The target is an EthD domain-containing protein from Leotiomycetes.

Target sequence: MPALITLLYPAVEFDLDYYLNSHMKLVQEKWGKSGLRSWSVTKLDPSSGNIAQCSLVWDSVEAFQNAVTSEVGASVMADIANYTKGKPSTIVGEIVGTS

Starting minibinder: NEYEEIRREMEYMFDMMEQLLKQIFKDRKLVERLVEELRKKYPGVPPENLKKEYREMLKDAREILKRAREIEKERRRRRRNQ

In silico complex, binder last:
């Protein structure tokens, strides 16, 4: 089953330009052949407590598990410090219906 | 500093492990126990070993998830054979 991984970035220091132009490029480079299907980045009203959301669609939860626990995935995790000082909240789920 | 960044990365991975294990197991106390055992094994001290600890933690995380999936597949097989 396809998976949706949702990352919510708190409304603290967040460099959206770096995120879109550098971080997501790194994500595509490192995980694009490991089961990542698509991504989207949403700018949020910071009064909600979060300023950005990333939605990642993966082939499966297992594909994401393998990618995020790999040494290749460590470079993606290390890049977080370059665009935010906040700790993202991560939500993992299976996609059980689409339009 | 590099030490603080790696500790943050490890904390992200502990939170991620909780979310991933919740996709496999309904028993929330079991999930909490597994994540806590992983946290105790990799306390992040002394800081000079932290890169090595992170690599070892990733290997353990991968193995824990693999075994968790095997256990859940066997539980589903037994339930279907009732």
């Amino acid at each position: 089953m396809p998976a949706l991984i949702t990352l919510l970035y708190p409304a603290v220091e967040f460099d959206l330009d770096y995120y879109l132009n550098s971080h997501m490029k790194l994500v595509q480079e490192k995980w694009g052949k490991s089961g990542l299907r698509s991504w989207s980045v949403t700018k949020l009203d910071p009064s909600s407590g979060n300023i950005a959301q990333c939605s990642l669609v993966w082939d499966s939860v297992e594909a994401f598990q393998n990618a995020v626990t790999s040494e290749v995935g460590a470079s993606v995790m290390a890049d977080i410090a370059n665009y935010t000082k906040g700790k993202p909240s991560t939500i993992v789920g299976e996609i059980v219906g689409t339009s | 500093n590099e030490y603080e960044e790696i500790r943050r990365e490890m904390e992200y991975m502990f939170d991620m492990m909780e979310q991933l294990l919740k996709q496999i197991f309904k028993d929330r106390k079991l999930v909490e126990r597994l994540v806590e055992e992983l946290r105790k094994k990799y306390p992040g001290v002394p800081p000079e070993n932290l890169k090595k600890e992170y690599r070892e933690m990733l290997k353990d995380a991968r193995e824990i998830l693999k075994r968790a999936r095997e256990i859940e597949k066997e539980r589903r097989r037994r339930r279907r054979n009732q």

Every structure and binding effect described here was computed rather than measured.

The first mutant combined M13N, D15Q and L65Y. In the starting binder, Met13 grazed the target's Val68, Thr69 and Met77, Asp15 formed a salt bridge with its Lys87, and Leu65 rested against its Gln65. The mutant was predicted to engage the target far less tightly than its parent. It could not be placed reliably, and the changes were dropped. Losing a charge pair, making a greasy position polar and adding a bulky ring could each have contributed.

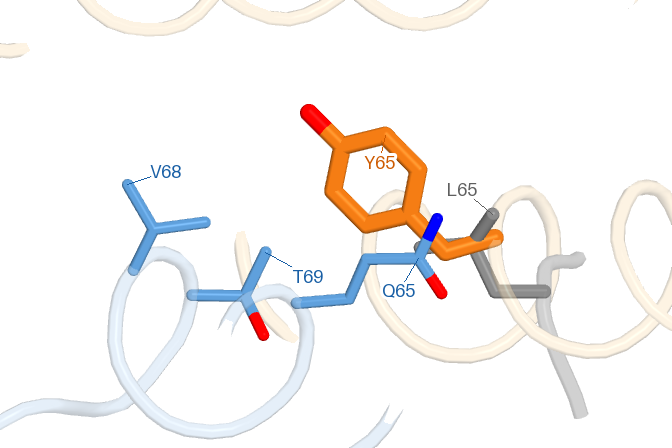
L65Y near target Gln65, Val68 and Thr69, with the old side chain gray, the new one orange and the target's residues blue. Throughout, dashed lines are the polar contacts of just the one model drawn; only those that persist from model to model count as bonds in the text.

Next came Y12Q, R62Y and L65I. The binder's Tyr12 lay against target Met77, Ile80, Lys87 and Pro88 and hydrogen-bonded to the Gly86 backbone. Arg62 touched target Asn66 and Thr69, bonding to the former's backbone, while Leu65 met target Gln65. Modelled binding fell sharply, and the parent stayed. No convincing bound arrangement emerged. Glutamine would struggle to cover the same surface as an aromatic ring, though either of the other changes might share the blame.

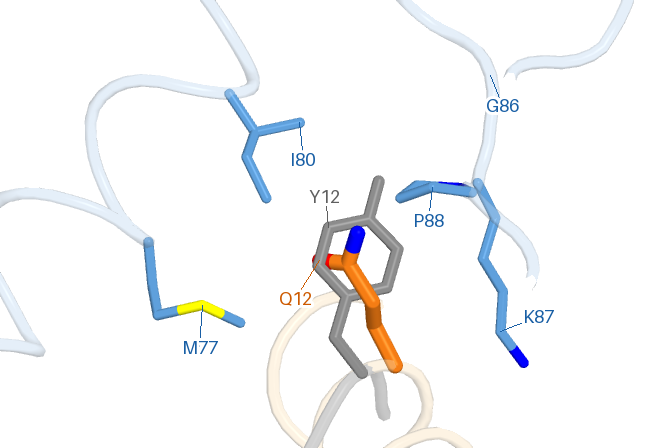
Y12Q laid onto the parent's pose, with target Met77, Ile80, Gly86, Lys87 and Pro88.

Y54E replaced a tyrosine on the binder's third helix that only brushed target Ala74 and Met77. The predicted interface was much less stable, and the change was discarded. The mutant had no dependable pose. Such light contact hardly explains so large an effect, but a charge may be unwelcome beside these nonpolar residues, or the ring may help hold the binder's helices together.

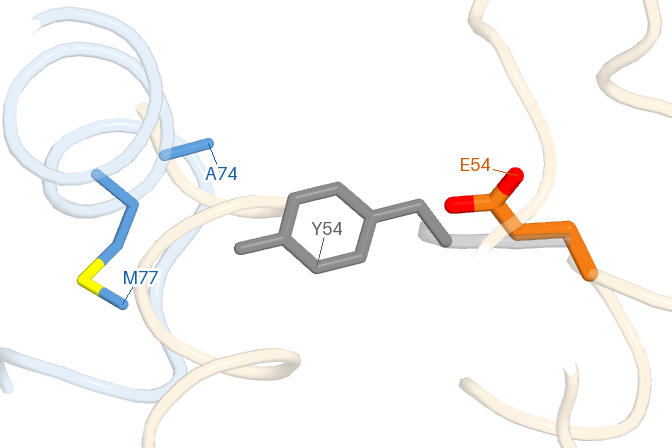
Y54E laid onto the parent's pose, with target Ala74 and Met77.

E5A shortened a glutamate on the first helix that leaned on target Ala81. Binding was expected to increase, and this mutant became the parent. Ala5 had no lasting target contact, while the binder's Met13 settled against target Met77 and Tyr12 lost its hold on that residue. The benefit may have come from removing an acid from a nonpolar neighbor, or from alanine's preference for helices.

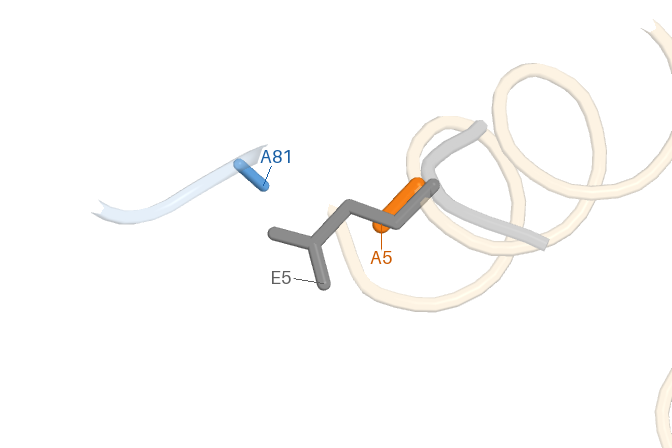
E5A beside target Ala81.

Q23F changed a glutamine that touched target Val92 and hydrogen-bonded to its backbone. Swapping in phenylalanine made for a stronger predicted binder, and it was carried forward. The ring spread across target Val61, Val92, Gly93 and Glu94, and elsewhere the binder's Arg55 gained a salt bridge to target Glu71. Covering this partly greasy patch, where a helix meets a strand, probably repaid the lost hydrogen bond.

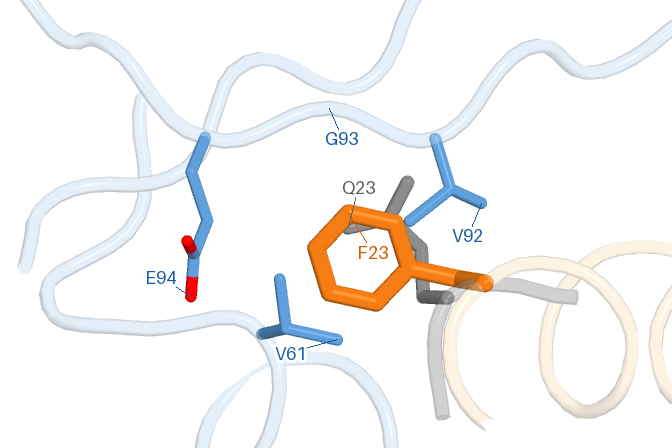
Q23F with target Val61, Val92, Gly93 and Glu94.

Another mutant carried E9K, Y54N and L58K. In the parent, Glu9 sat against target Met77 and Ala78, Tyr54 skimmed target Ala74 and Met77, and Leu58 pressed on target Thr69. The model had this binder holding the target far less tightly, so nothing was kept. Its position on the target was uncertain. Removing Tyr54 had been costly on its own, making it a suspect again, though the two new lysines could also have hurt.

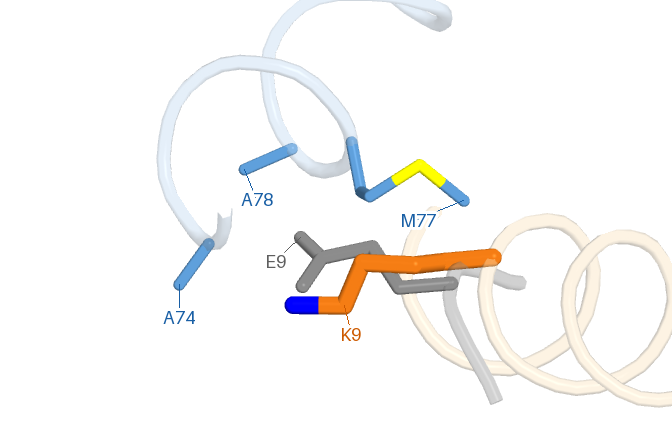
E9K near target Ala74, Met77 and Ala78.

A5K, E9G and R55L were tried together. The binder's Ala5 had no persistent partner, Glu9 lay on target Met77 and Ala78, and Arg55 was paired with target Glu71. Binding rose, according to the model, and all three entered the parent.

Lys5 reached target Ala81 and Asn82, hydrogen-bonding to the latter. Gly9 kept only faint contact with its old neighbors, and Leu55 touched target Glu71 without the salt bridge. The binder's Arg8 also gained contact with target Ala81, and Leu58 with target Ala74. Lysine's reach and the extra room at position 9 may have let the helices sit more snugly, but no single change could be credited.

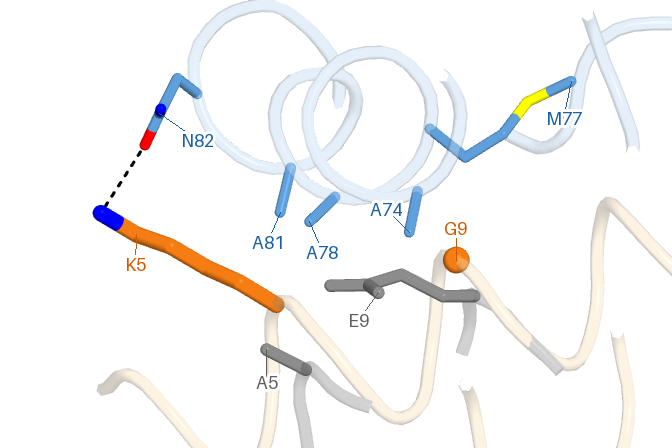
E9G and A5K with target Ala74, Met77, Ala78, Ala81 and Asn82.

The next mutant combined R8E, Q19I and L55M. The binder's Arg8 touched target Ala81 and Lys85 and bonded to the backbones of Thr84 and Gly86. Gln19 met target Thr90, and Leu55 met target Glu71. The modelled interface was about as stable as before, and the parent was retained. Glu8 only grazed target Ala81, whereas Ile19 added target Val92 and Met55 added target Ala74. Meanwhile, Leu20 lost target Val92 and Phe23 lost target Gly93, so gains and losses may have cancelled.

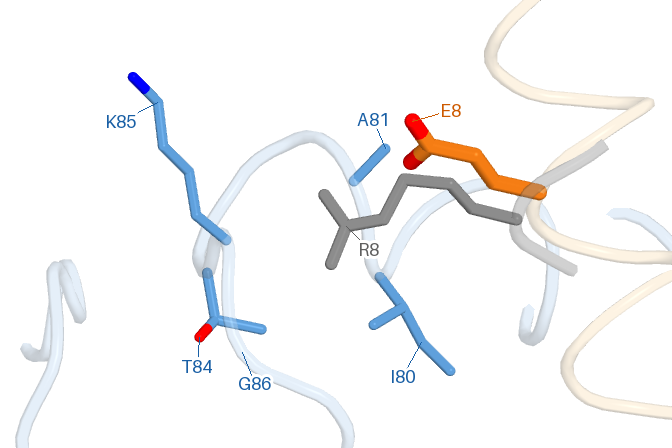
R8E with target Ile80, Ala81, Thr84, Lys85 and Gly86.

R8K altered the same arginine alone, with its contacts to target Ala81 and the loop from Thr84 to Gly86. Binding was expected to stay roughly level, and the change was not adopted. Lys8 merely brushed target Ala81. Since the backbone hydrogen bonds vanished at no clear cost, they were probably worth little, as is common where water can take their place.

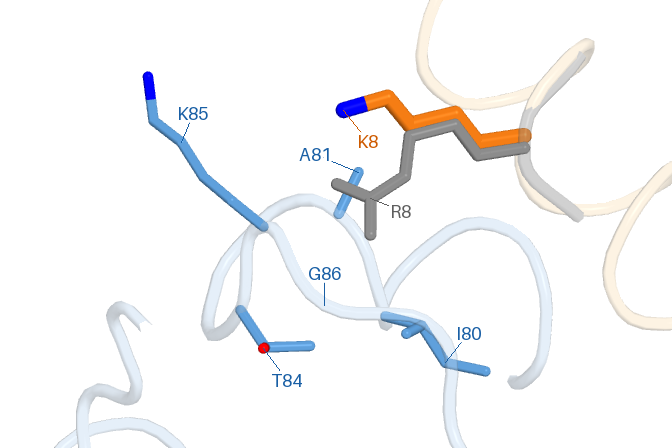
R8K with target Ile80, Ala81, Thr84, Lys85 and Gly86.

R8N, I24Y and E36R followed. Arg8 still held that target loop, Ile24 lightly touched target Gln65, and Glu36 on the binder's second helix had no regular target contact. These swaps produced a stronger binder in the prediction, and it became the parent.

Tyr24 both lay against target Gln65 and hydrogen-bonded to it, and the backbone of the binder's Leu65 gained a bond to the same residue. Asn8 skimmed target Ile80 and Ala81, Arg36 stayed clear, and Leu58 lost target Ala74. Tyrosine, offering both a flat face and a hydroxyl to the glutamine, was a plausible source of the gain, although it was never tested alone.

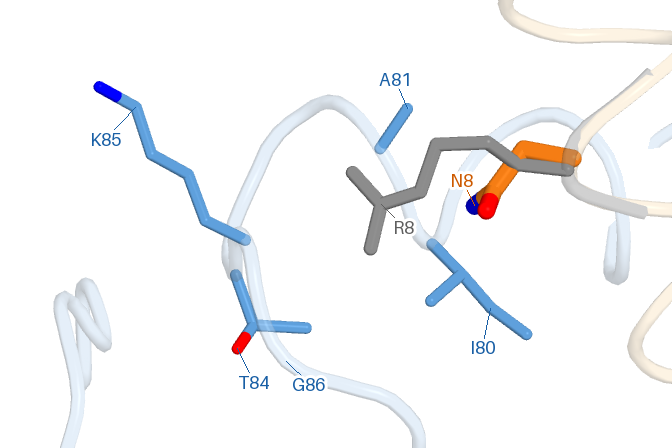
R8N with target Ile80, Ala81, Thr84, Lys85 and Gly86.

Then came N8K, M13L and M16V. The binder's Asn8 was barely engaged, Met13 covered target Val68 and Met77, and Met16 covered target Phe64 and Thr90. The mutant was predicted to grip about as tightly as the parent, which stayed. Lys8 touched target Ile80 and Ala81 and bonded to the backbone from Thr84 through Gly86. Leu13 kept only target Val68, and Val16 only target Phe64. Phe23 also lost target Gly93, and Arg62 its bond to target Thr69. The shorter nonpolar side chains apparently sufficed, perhaps with some help from the lysine.

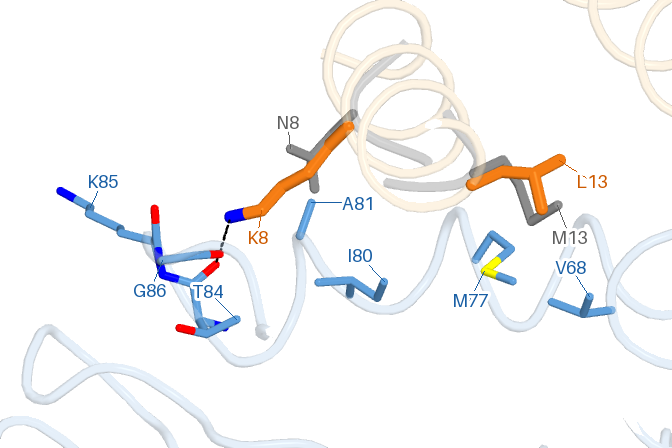
N8K and M13L with target Val68, Met77, Ile80, Ala81 and Thr84 through Gly86.

N81G changed the binder's penultimate residue, which had no stable contact with the target. Computed binding held steady, and the parent was unchanged. Gly81 made no contact either, as might be expected at a loose helix end away from the interface.

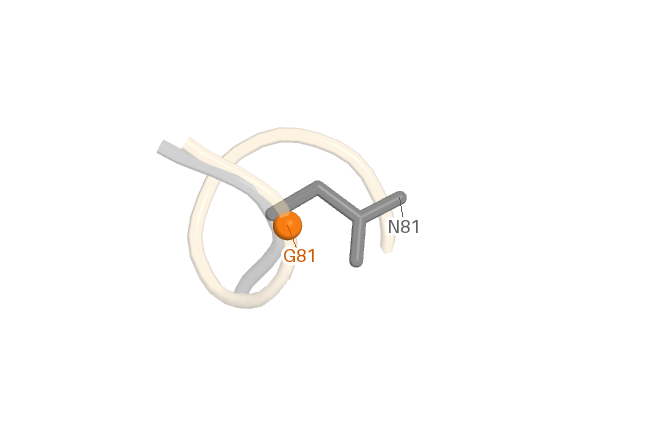
N81G, with no target residue close enough to show.

F14I replaced a first-helix phenylalanine that likewise had no consistent target partner. The interface came out much less stable in the model, and phenylalanine was kept. Ile14 did not engage the target, while Met16 gained target Val68 and Met13 lost target Met77. These small shifts did not explain the drop. Phe14 may support the binder's own fold, and a smaller, beta-branched replacement could have unsettled the helix that carries much of the interface.

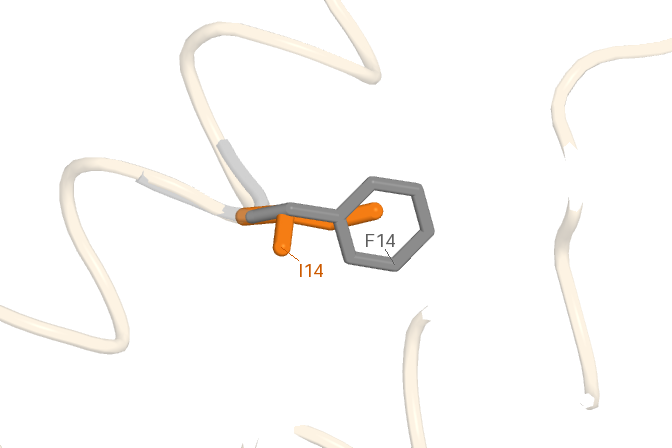
F14I, with no target residue close enough to show.

M13L, M16I and R62K made up another mutant. Met13 lay on target Val68 and Met77, Met16 on target Phe64 and Thr90, and Arg62 touched and hydrogen-bonded to target Asn66 and Thr69. Expected binding was roughly level with the parent's, so the changes were left behind. Leu13 retained target Val68, Ile16 touched target Phe64 and Met77, and Lys62 kept just a bond to target Thr69. Preserving each side chain's chemical character seemed to be enough here.

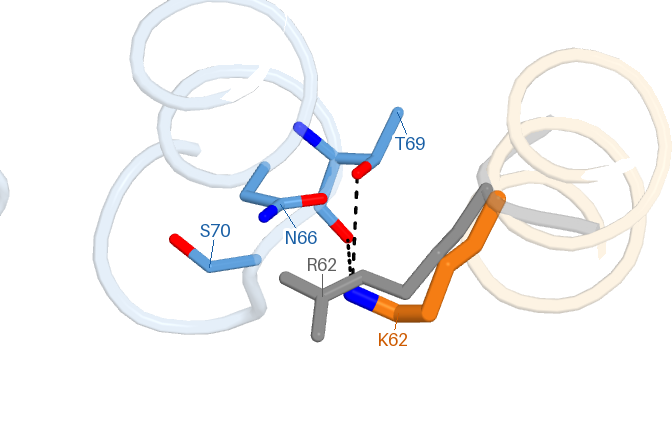
R62K with target Asn66, Thr69 and Ser70.

N8R, L58I and I64L changed an asparagine that grazed target Ile80 and Ala81, a leucine resting on target Thr69, and an isoleucine outside the interface. The swaps gave an about equally good predicted binder and were not carried forward. Arg8 recovered its contacts with target Ala81 and the nearby loop, Ile58 touched target Thr69 and Ser70, and Leu64 stayed clear. Arg62 gained a bond to the target's Thr69 backbone, but Met13, Phe23 and Leu65 each lost a target interaction. Again, reaching the loop from position 8 brought no evident advantage.

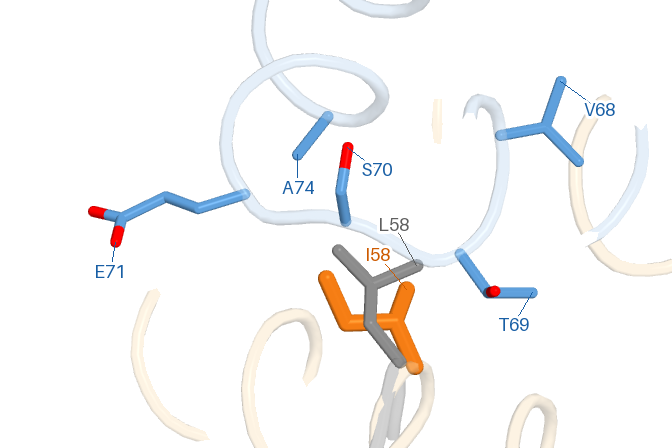
L58I with target Val68, Thr69, Ser70, Glu71 and Ala74.

E37K reversed a charge on the binder's second helix, at a residue with no settled target contact. The mutant was modelled as binding about as tightly as the parent, which was retained. Lys37 also stayed off the target, probably leaving its charge with little influence, and Arg62 lost a hydrogen bond to target Thr69 without apparent cost.

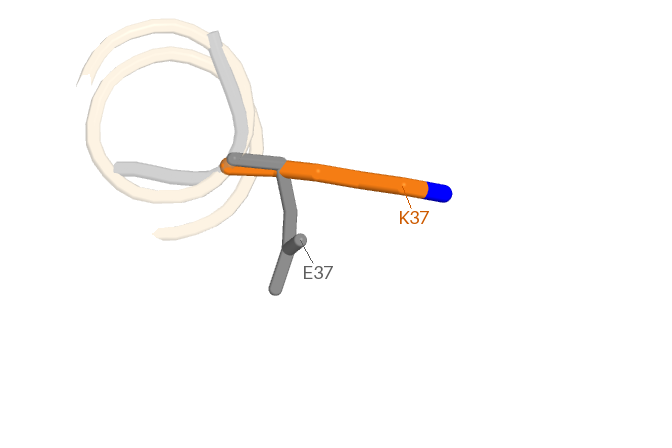
E37K, with no target residue close enough to show.

The best design overall differed from the start by E5K, R8N, E9G, Q23F, I24Y, E36R and R55L. It had a confidently modelled interface and was predicted to bind far better than the starting binder.

Final sequence: NEYEKIRNGMEYMFDMMEQLLKFYFKDRKLVERLVRELRKKYPGVPPENLKKEYLEMLKDAREILKRAREIEKERRRRRRNQ

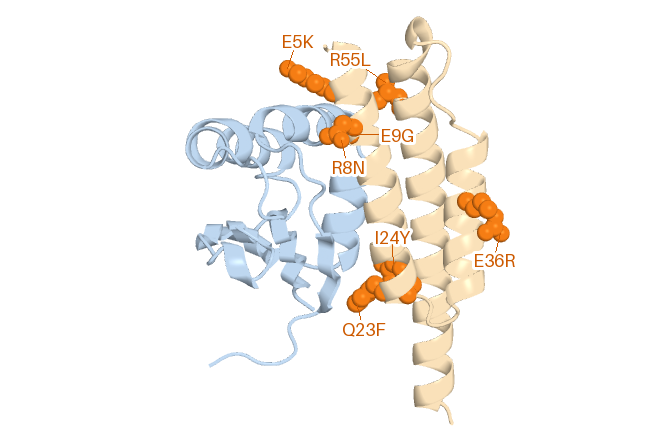
The final complex, with the target pale blue, the binder pale orange and the side chains that differ from the start as orange spheres.

Against this target, the predictions favored a largely nonpolar stripe along the binder's first helix. Tyr12 covered target Met77, Ile80 and Pro88, while Met13, Met16 and Leu20 lay across target Val68, Phe64 and Val92. Positions 13 and 16 accepted other aliphatic side chains. The clearest single gains came from an aromatic ring at 23, over target Val61 and Val92, and from removing the acid at 5.

Polar contacts framed that stripe, with Lys5 at target Asn82, Asp15 at target Lys87 and Tyr24 at target Gln65. On the third helix, Leu58, Arg62 and Leu65 followed the target from Gln65 to Thr69, and Arg69 and Arg76 paired with target Glu62 and Glu94. Position 58 tolerated isoleucine and 62 tolerated lysine, while position 8 took acidic, basic or neutral residues.

The predictions argued for keeping Phe14 and Tyr54, despite their having little or no target contact, and especially against isoleucine at 14 or glutamate at 54. More tentatively, since these changes came only in combinations, they disfavored replacing Tyr12, Asp15 or Leu65, putting a polar residue at 13 or a ring at 62, and placing lysine at 9 or 58.